The target was EYP82_06260, a UPF0102 protein from Aquificota, and the sequence used may represent just one of its domains. The site was an exposed strand, the acidic loop leading into it, a neighbouring loop and one face of a helix. The binder was an antibody Fv made of VH and VL chains.

Target: MNKRKIGIQKENLAVNYLKNKGYKIIKQNFYTKYGEIDIIAKNKDTLVFIEVRSKSYNKFGTPEETINKTKQRKIINTAKIFLKNYNLDFEEIRFDVIAIFEENINHIENAFHLE

Starting design: VH: QVQLQESGAELVRPGASVKLSCKASGYTLDDAHVNWVKQRPGQGLEWIGNILVLFDMINYNQKFKDKATLTVDKSSNTAYIQLSSPTSEDSAVYYCTRSFNGIIYWGQGTTLTVSA VL: DIQLTQSPALMSASPGEKVTMTCSASSSVSSRYWYQQKPRSSPKPWIYLASPLQSGVPARFSGSGSGTSYSLTISSMEAEDAATYYCQQYKSGLLTFGGGTKLELK

Modelled complex:
Amino acid sequence: MNKRKIGIQKENLAVNYLKNKGYKIIKQNFYTKYGEIDIIAKNKDTLVFIEVRSKSYNKFGTPEETINKTKQRKIINTAKIFLKNYNLDFEEIRFDVIAIFEENINHIENAFHLE
Amino acid sequence: QVQLQESGAELVRPGASVKLSCKASGYTLDDAHVNWVKQRPGQGLEWIGNILVLFDMINYNQKFKDKATLTVDKSSNTAYIQLSSPTSEDSAVYYCTRSFNGIIYWGQGTTLTVSA
Amino acid sequence: DIQLTQSPALMSASPGEKVTMTCSASSSVSSRYWYQQKPRSSPKPWIYLASPLQSGVPARFSGSGSGTSYSLTISSMEAEDAATYYCQQYKSGLLTFGGGTKLELK
Repeated sequence: MNKRKIGIQKENLAVNYLKNKGYKIIKQNFYTKYGEIDIIAKNKDTLVFIEVRSKSYNKFGTPEETINKTKQRKIINTAKIFLKNYNLDFEEIRFDVIAIFEENINHIENAFHLE
Repeated sequence: QVQLQESGAELVRPGASVKLSCKASGYTLDDAHVNWVKQRPGQGLEWIGNILVLFDMINYNQKFKDKATLTVDKSSNTAYIQLSSPTSEDSAVYYCTRSFNGIIYWGQGTTLTVSA
Repeated sequence: DIQLTQSPALMSASPGEKVTMTCSASSSVSSRYWYQQKPRSSPKPWIYLASPLQSGVPARFSGSGSGTSYSLTISSMEAEDAATYYCQQYKSGLLTFGGGTKLELK
């Protein structure tokens, strides 16, 4: 199974997980020249920008699914463009990571913010 | 826990600009709208505006567009509302409010009195 | 701009009575908040959509409705429920409050 098919399967798992937790999916795979956001969803009045990742190996560890500062900036700038182009009602924003290992989901809320 | 501590009561003369503060305890001030709400004695709640500083987004109720200026100082984790050219119509309690992790917090309110 | 009209402006209820108050919007809204305010206190978040917003809100409170009309219901009035209730919504970054419904104990 190639990386694209695996990525689609993991994104679908993340979407189903989010829907089961009561999130409303607003947009998937939002692309700009500055970057991409895998899932944009809303949970009550929180607008959540979500990066979906898989763990590639290392059972102990840490998978360290942290997102480096360069990627964080790309996600935030992409979110700014999304908000300029979409008129959505929300009270707060959040940047999350959904890390998937096989079919196990680790949802990290407030995974980063850039100051 | 997030708490919103507003500045103390103010008594000002007409025309003297005034700036009220709302200090948040926490580390995430800039990722939510900070709203300001006015309530005159015996009256209902009026929304003044909000600010989401992370994205430089500021919205004003049209009624208050020329009256209020909203800012946030990230270093002190404090939101401000400045009222220009106050009149007796501006005498009210001013509340700040924001959401954190889906919970809505309100400050205790600041009473502003503009002397006649 | 969305206008919110609350009715009634003033009502009374005896202990045990069912209480219903309404909020009508000039256009369809998706976010539907209710706040409770007692004298000399800041408003408290009370209901979001159909459910109490926080665990400190008694289960006898509920919200209902959709589109342009929604309501707050108290299944059985208690003395502590006497207060002023405000509906609130937001759309396009703008918030609007209703004029309030003052609920008195009869």

All structures and changes in binding described here were predicted, and none was measured. Numbering runs sequentially along each chain rather than following an antibody scheme. Binder residues carry a VH or VL label, and unlabelled residues belong to the target.

At the start, VH CDR-H1 made backbone hydrogen bonds with Glu91 and Ile93, CDR-H2 rested against Phe90, Ile93 and the helix, and CDR-H3 bonded to Glu92. VL mainly engaged Asp45 and Asp89.

## Round 1: VH 54, 55 and 99

In this model, VH Leu54Trp, VH Phe55Tyr and VH Ser99Arg together appeared to leave the binder far worse at binding the target. The original CDR-H2 pair had packed against Ile93, with VH Phe55 also touching Ala79, Lys80 and Leu83, while VH Ser99 in CDR-H3 had hydrogen-bonded to Glu92. The variant could not be placed reliably, so its contacts were unknown. Three larger side chains may have crowded the interface, but none could be blamed individually.

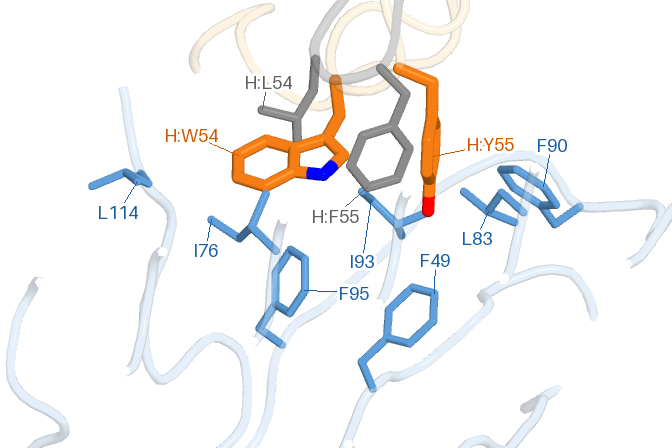
VH Phe55Tyr and VH Leu54Trp are overlaid on the earlier pose near Leu83, Ile93 and Phe95, with old side chains gray, new ones orange and target residues blue. Throughout, dashed lines are the polar contacts of just the one model drawn; the text goes by what most predictions agree on, which may be fewer bonds.

## Round 2: VH 30 and VL 92

With VH Asp30Ile and VL Ser92Asn, the binder was a stronger predicted hit than the starting design. In CDR-H1, an aspartate with no stable contact became an isoleucine packed against Leu114. In CDR-L3, the asparagine kept the backbone hydrogen bond to Asp89 and added a bond to Asn87. Either the hydrophobic contact or the longer polar reach could have helped, and both substitutions were carried forward.

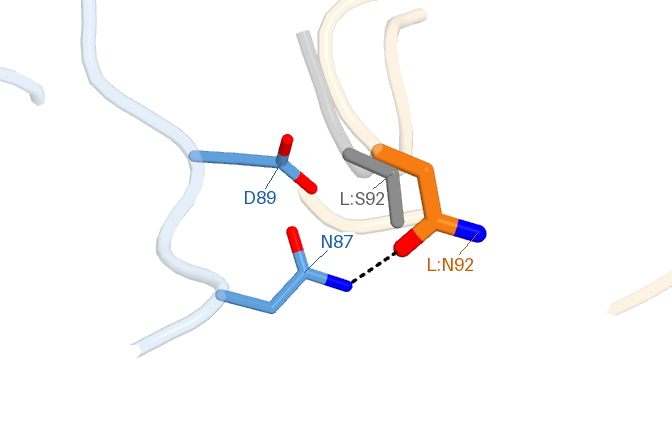
VL Ser92Asn is shown with Asn87 and Asp89.

## Round 3: VL 48 and 90

Under VL Tyr48Leu and VL Tyr90Leu, predicted binding was essentially unaffected. Framework position VL 48 lost its packing against Asp45. In CDR-L3, VL Leu90 still touched Asp89 and Phe90 but gave up the tyrosine's contacts with Asp45 and Glu91. The tyrosines therefore seemed to contribute less than their contacts suggested. The running best was retained.

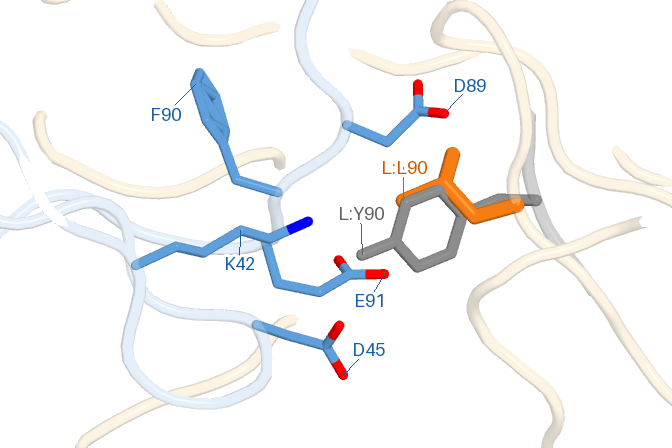
VL Tyr90Leu is shown with Asp45, Asp89, Phe90 and Glu91.

## Round 4: VH 31 and VL 93

VH Asp31Asn and VL Gly93Asn left the design a stronger predicted binder. In CDR-H1, VH Asn31 preserved the packing and backbone bond with Ile93 while removing a negative charge near an acidic surface. In CDR-L3, VL Asn93 kept the backbone bond to Asp89, and its amide added bonds to the backbone of Leu88 and Phe90, which glycine had no side chain to make. Their separate contributions were unresolved, and both joined the running best.

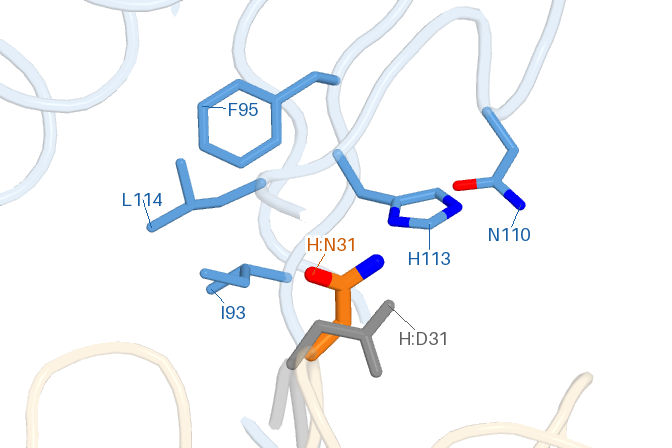
VH Asp31Asn is shown with Ile93, Phe95 and His113.

## Round 5: VL 95

Given VL Leu95Trp, the model expected improved binding. The CDR-L3 leucine had made no lasting contact, whereas tryptophan packed against Glu91 and hydrogen-bonded to it. An indole offers both a broad surface and an NH donor, which plausibly suited the glutamate. Made alone, this substitution could be credited with the gain, and it was kept.

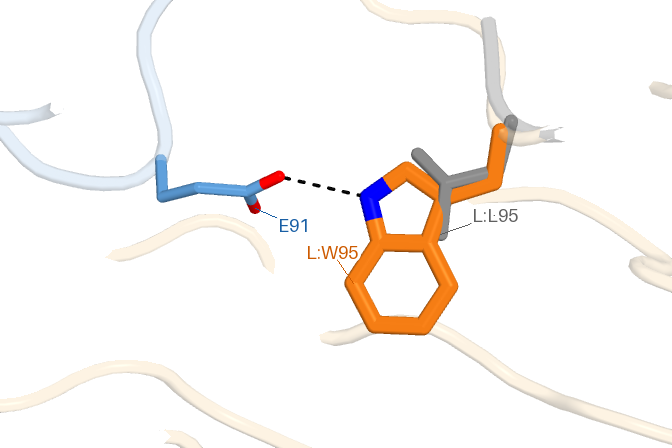
VL Leu95Trp is shown with Glu91.

## Round 6: VH 100 and VL 48

In this model, VH Phe100Trp with VL Tyr48Gln appeared to make binding neither better nor worse. The larger CDR-H3 ring only grazed Glu92 and Asn110, much as phenylalanine had grazed Glu92. Glutamine reproduced the hydrogen bond that VL Tyr48 made to Asp45 in the running best. The interface gained little, and neither substitution was kept.

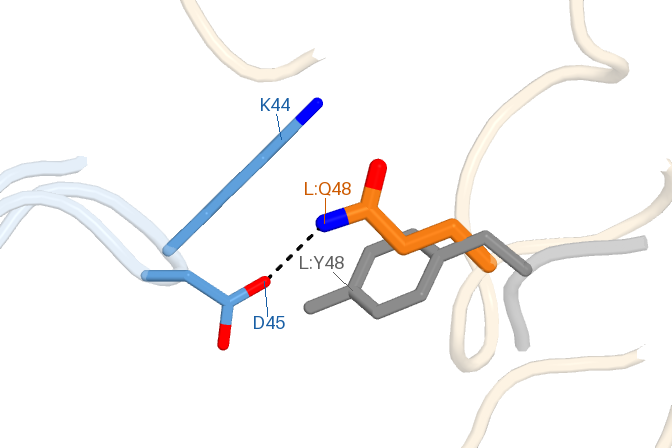
VL Tyr48Gln is shown with Lys44 and Asp45.

## Round 7: VH 32, 54 and 55

The binder with VH Ala32His, VH Leu54His and VH Phe55Tyr was a far weaker predicted hit than the running best. VH His32 packed against Glu92, which alanine had only brushed. VH His54 kept Leu114 but lost Phe95, and VH Tyr55 lost Ile76 and Ala79 while gaining Ile93. Added polarity may have suited this hydrophobic patch poorly, although crowding at VH 32 was another possibility. The variant was dropped.

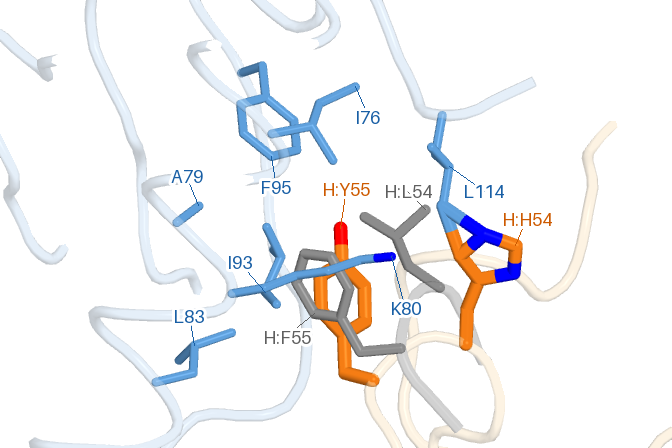
VH Phe55Tyr and VH Leu54His are shown with Ile76, Ala79, Leu83, Phe95 and Leu114.

## Round 8: VH 54, VL 91 and VL 95

Under VH Leu54Pro, VL Lys91Leu and VL Trp95Phe, predicted binding was much worse. Proline lost the packing against Phe95 and may have distorted CDR-H2, since neighbouring VH Phe55 also shifted. VL Phe95 still touched Glu91 but had no donor to bond with it. In CDR-L3, VL 91 barely reached Asp89 either way, though a positive charge near it disappeared. The cause was not isolated, and all three were discarded.

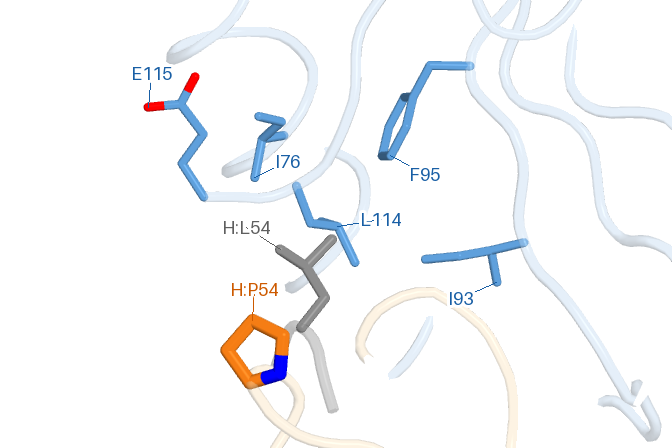
VH Leu54Pro is shown with Ile93, Phe95 and Leu114.

## Round 9: VH 101

VH Asn101Asp left the design an equally good binder in the prediction. This CDR-H3 residue bonded to Glu92 through its backbone both before and after, which probably explained why the side chain mattered little. The running best stood.

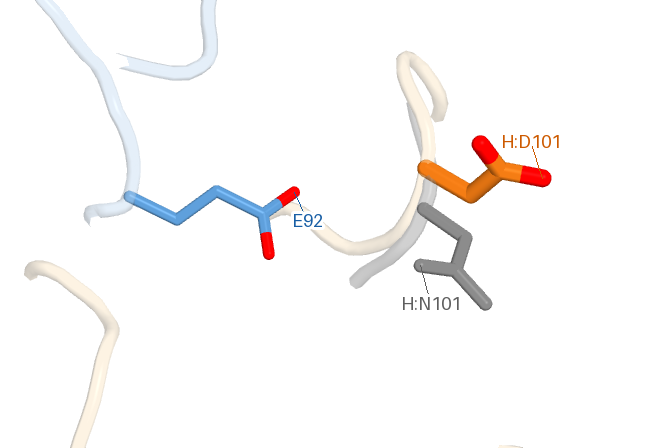
VH Asn101Asp is shown with Glu92.

## Round 10: VH 54 and VL 90

Given VH Leu54Tyr and VL Tyr90Gln, the model expected roughly unaltered binding. VH Tyr54 kept Leu114 and lost Phe95, so losing that contact was unlikely to explain the earlier declines by itself. VL Gln90 exchanged the tyrosine's broad packing and Asp45 bond for a bond to Glu91. Elsewhere, Glu92 gained a salt bridge with VH Arg98 but lost hydrogen bonds to CDR-H3. Neither substitution was adopted.

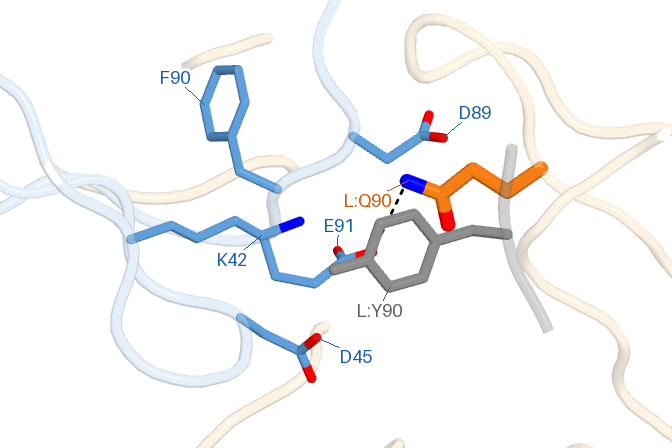
VL Tyr90Gln is shown with Asp45, Asp89, Phe90 and Glu91.

## Round 11: VH 33, VH 102 and VL 90

In this model, VH His33Arg, VH Gly102Tyr and VL Tyr90Val appeared to leave the binder better at binding the target. In CDR-H1, arginine preserved the histidine's hydrogen bonds, added packing against Glu91 and brought positive charge to the acidic loop. In CDR-H3, glycine had scarcely touched Glu92, whereas tyrosine hydrogen-bonded to Tyr23, Asn43 and Arg94 and packed against Asn43, Lys44 and Thr46. VL Val90 retained only Asp89.

A ring tipped with a hydroxyl seemed well matched to the newly reached polar patch, but its contribution was not isolated. All three substitutions were carried forward.

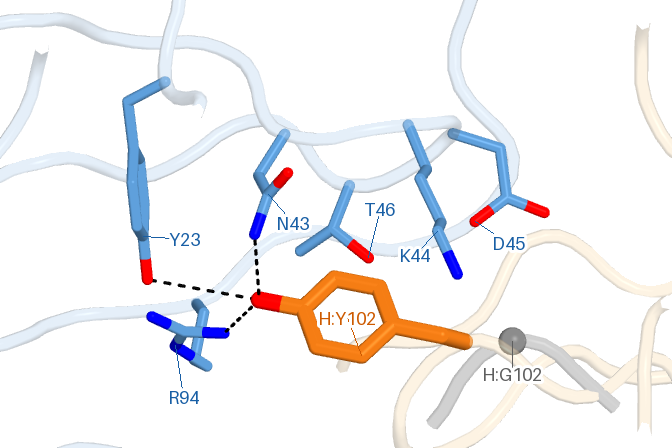
VH Gly102Tyr is shown with Tyr23, Asn43, Lys44, Thr46 and Arg94.

## Round 12: VH 31 and VL 91

With VH Asn31Leu and VL Lys91Tyr, the binder was predicted to be a comparable hit to the running best. Leucine kept the Ile93 contacts and extended to Phe95 and His113, while VL 91 stayed peripheral. VH Tyr102 lost its hold on Asn43, perhaps offsetting the extra packing. The pair was not kept.

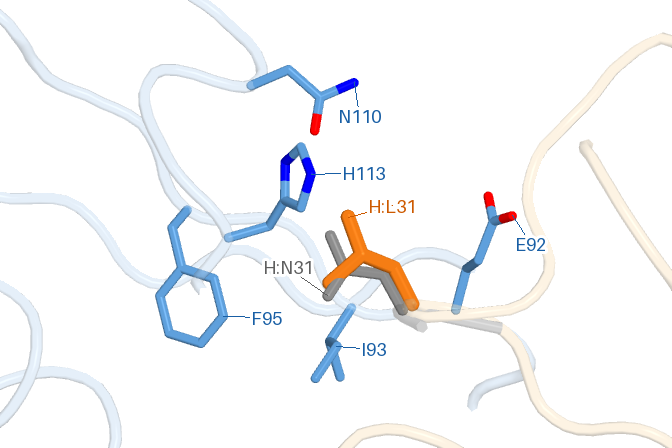
VH Asn31Leu is shown with Ile93, Phe95 and His113.

## Round 13: VH 32

Under VH Ala32Phe, predicted binding was worse. The CDR-H1 ring packed against Glu92, where alanine had made only glancing contact, but the VH Asn101 backbone bond to Glu92 disappeared, as did VH Tyr102's packing against Thr46. Together with the histidine in round 7, this suggested that bulk here disturbed neighbouring contacts. Alanine stayed.

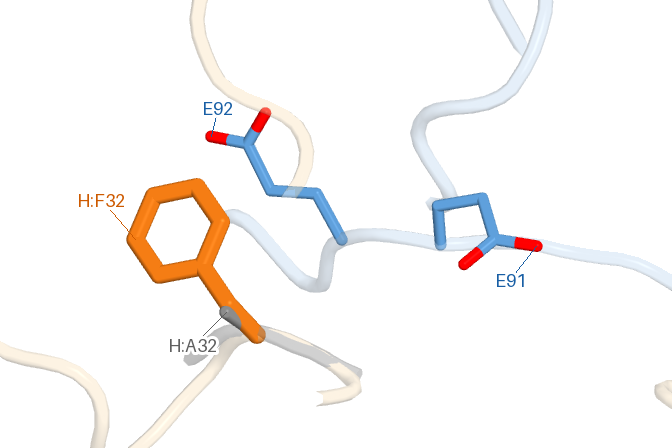
VH Ala32Phe is shown with Glu91 and Glu92.

## Round 14: VH 100 and VL 31

VH Phe100Lys and VL Ser31Trp left predicted binding about as strong as before. Both replaced marginal contacts: lysine formed a salt bridge with Glu92, and the CDR-L1 tryptophan packed against Asp45, Asp89, Phe90 and Glu91. Hydrogen bonds from VH Asn35 to Glu91 and VH Asn101 to Glu92 were lost, so the new interactions may merely have replaced old ones. The running best was unchanged.

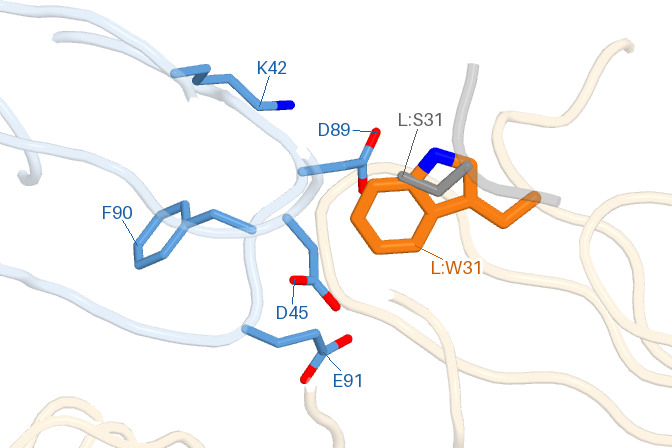
VL Ser31Trp is shown with Asp45, Asp89, Phe90 and Glu91.

## Round 15: VH 52, VH 102 and VL 95

Given VH Leu52Tyr, VH Tyr102Trp and VL Trp95Phe, the model expected greatly diminished binding. In CDR-H2, VH Tyr52 kept Phe90 and added packing and a hydrogen bond with Ile93, but VH Asn31 lost its own Ile93 contacts. VH Trp102 still touched Asn43 and Lys44 but lacked the tyrosine's hydrogen bonds, and VL Phe95 again made no bond to Glu91. Any of these losses could have contributed, and the variant was set aside.

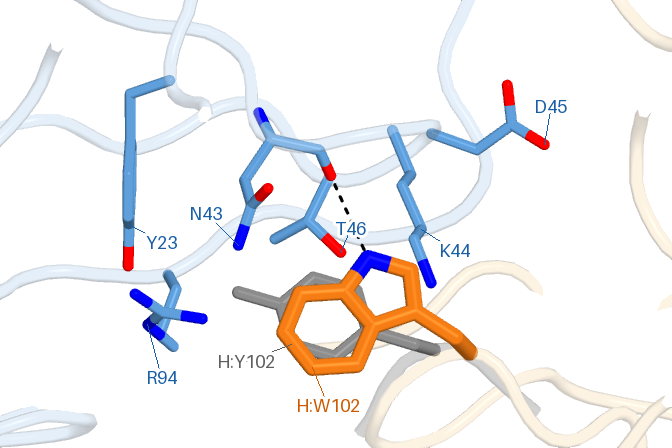
VH Tyr102Trp is shown with Tyr23, Asn43, Lys44, Thr46 and Arg94.

## Round 16: VL 30 and 95

In this model, VL Ser30Tyr with VL Trp95Ala appeared to leave binding about the same. In CDR-L1, tyrosine replaced a serine that had no consistent partner, bonding to Lys42 and packing against Asp89. Alanine abandoned Glu91 entirely. The new contacts may have compensated, or the tryptophan may have mattered less by this stage. Neither substitution was kept.

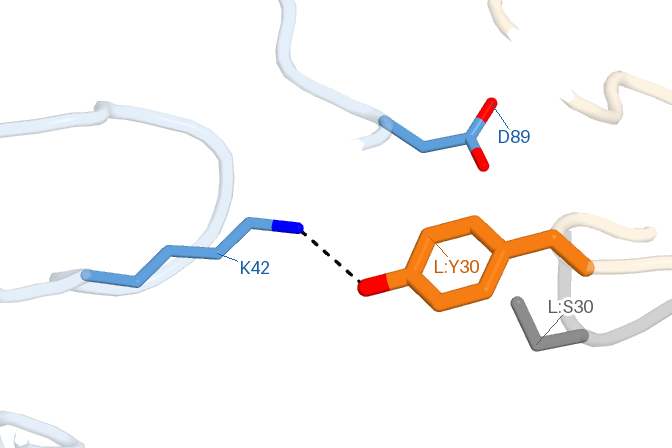
VL Ser30Tyr is shown with Lys42 and Asp89, the earlier binder overlaid on the new pose.

## What the predictions favored

The best design overall came from round 11. It was predicted to bind far better than the start, with a confidently modelled interface. It carried Asp30Ile, Asp31Asn, His33Arg and Gly102Tyr in VH, and Tyr90Val, Ser92Asn, Gly93Asn and Leu95Trp in VL.

Final design: VH: QVQLQESGAELVRPGASVKLSCKASGYTLINARVNWVKQRPGQGLEWIGNILVLFDMINYNQKFKDKATLTVDKSSNTAYIQLSSPTSEDSAVYYCTRSFNYIIYWGQGTTLTVSA VL: DIQLTQSPALMSASPGEKVTMTCSASSSVSSRYWYQQKPRSSPKPWIYLASPLQSGVPARFSGSGSGTSYSLTISSMEAEDAATYYCQQVKNNLWTFGGGTKLELK

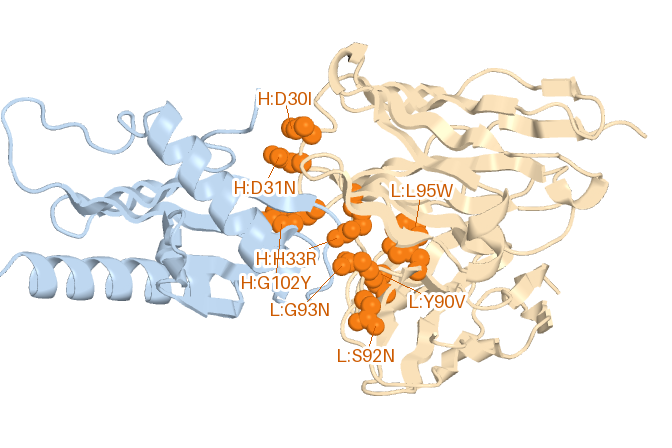
The final complex shows the target in pale blue, the binder in pale orange and side chains changed from the start as orange spheres.

The predictions favored backbone pairing of VH 31 and VH 33 with Ile93 and Glu91, surrounded by hydrogen-bond donors for the acidic loop: arginine at VH 33, asparagines at VL 92 and VL 93, and tryptophan at VL 95. Only the tryptophan's benefit was isolated, and even it proved replaceable alongside another substitution.

The best design placed hydrophobic side chains at VH 30, 52, 54 and 55, against His113, Phe90, the Ile93, Phe95 and Leu114 patch, and the helix, respectively. Tyrosine at VH 102 supplied both packing and polar bonds around Tyr23, Asn43 and Arg94. VL 48, VL 90, VH 100 and VH 101 appeared more tolerant of change.

The predictions argued most directly against bulk at VH 32. Tyrosine at VH 52 or 55, tryptophan, histidine or proline at VH 54, arginine at VH 99, tryptophan at VH 102 and phenylalanine at VL 95 also warranted caution, though each appeared only in unfavorable combinations. Overall, this target seemed to reward new contacts that left the backbone pairing and hydrophobic packing largely intact.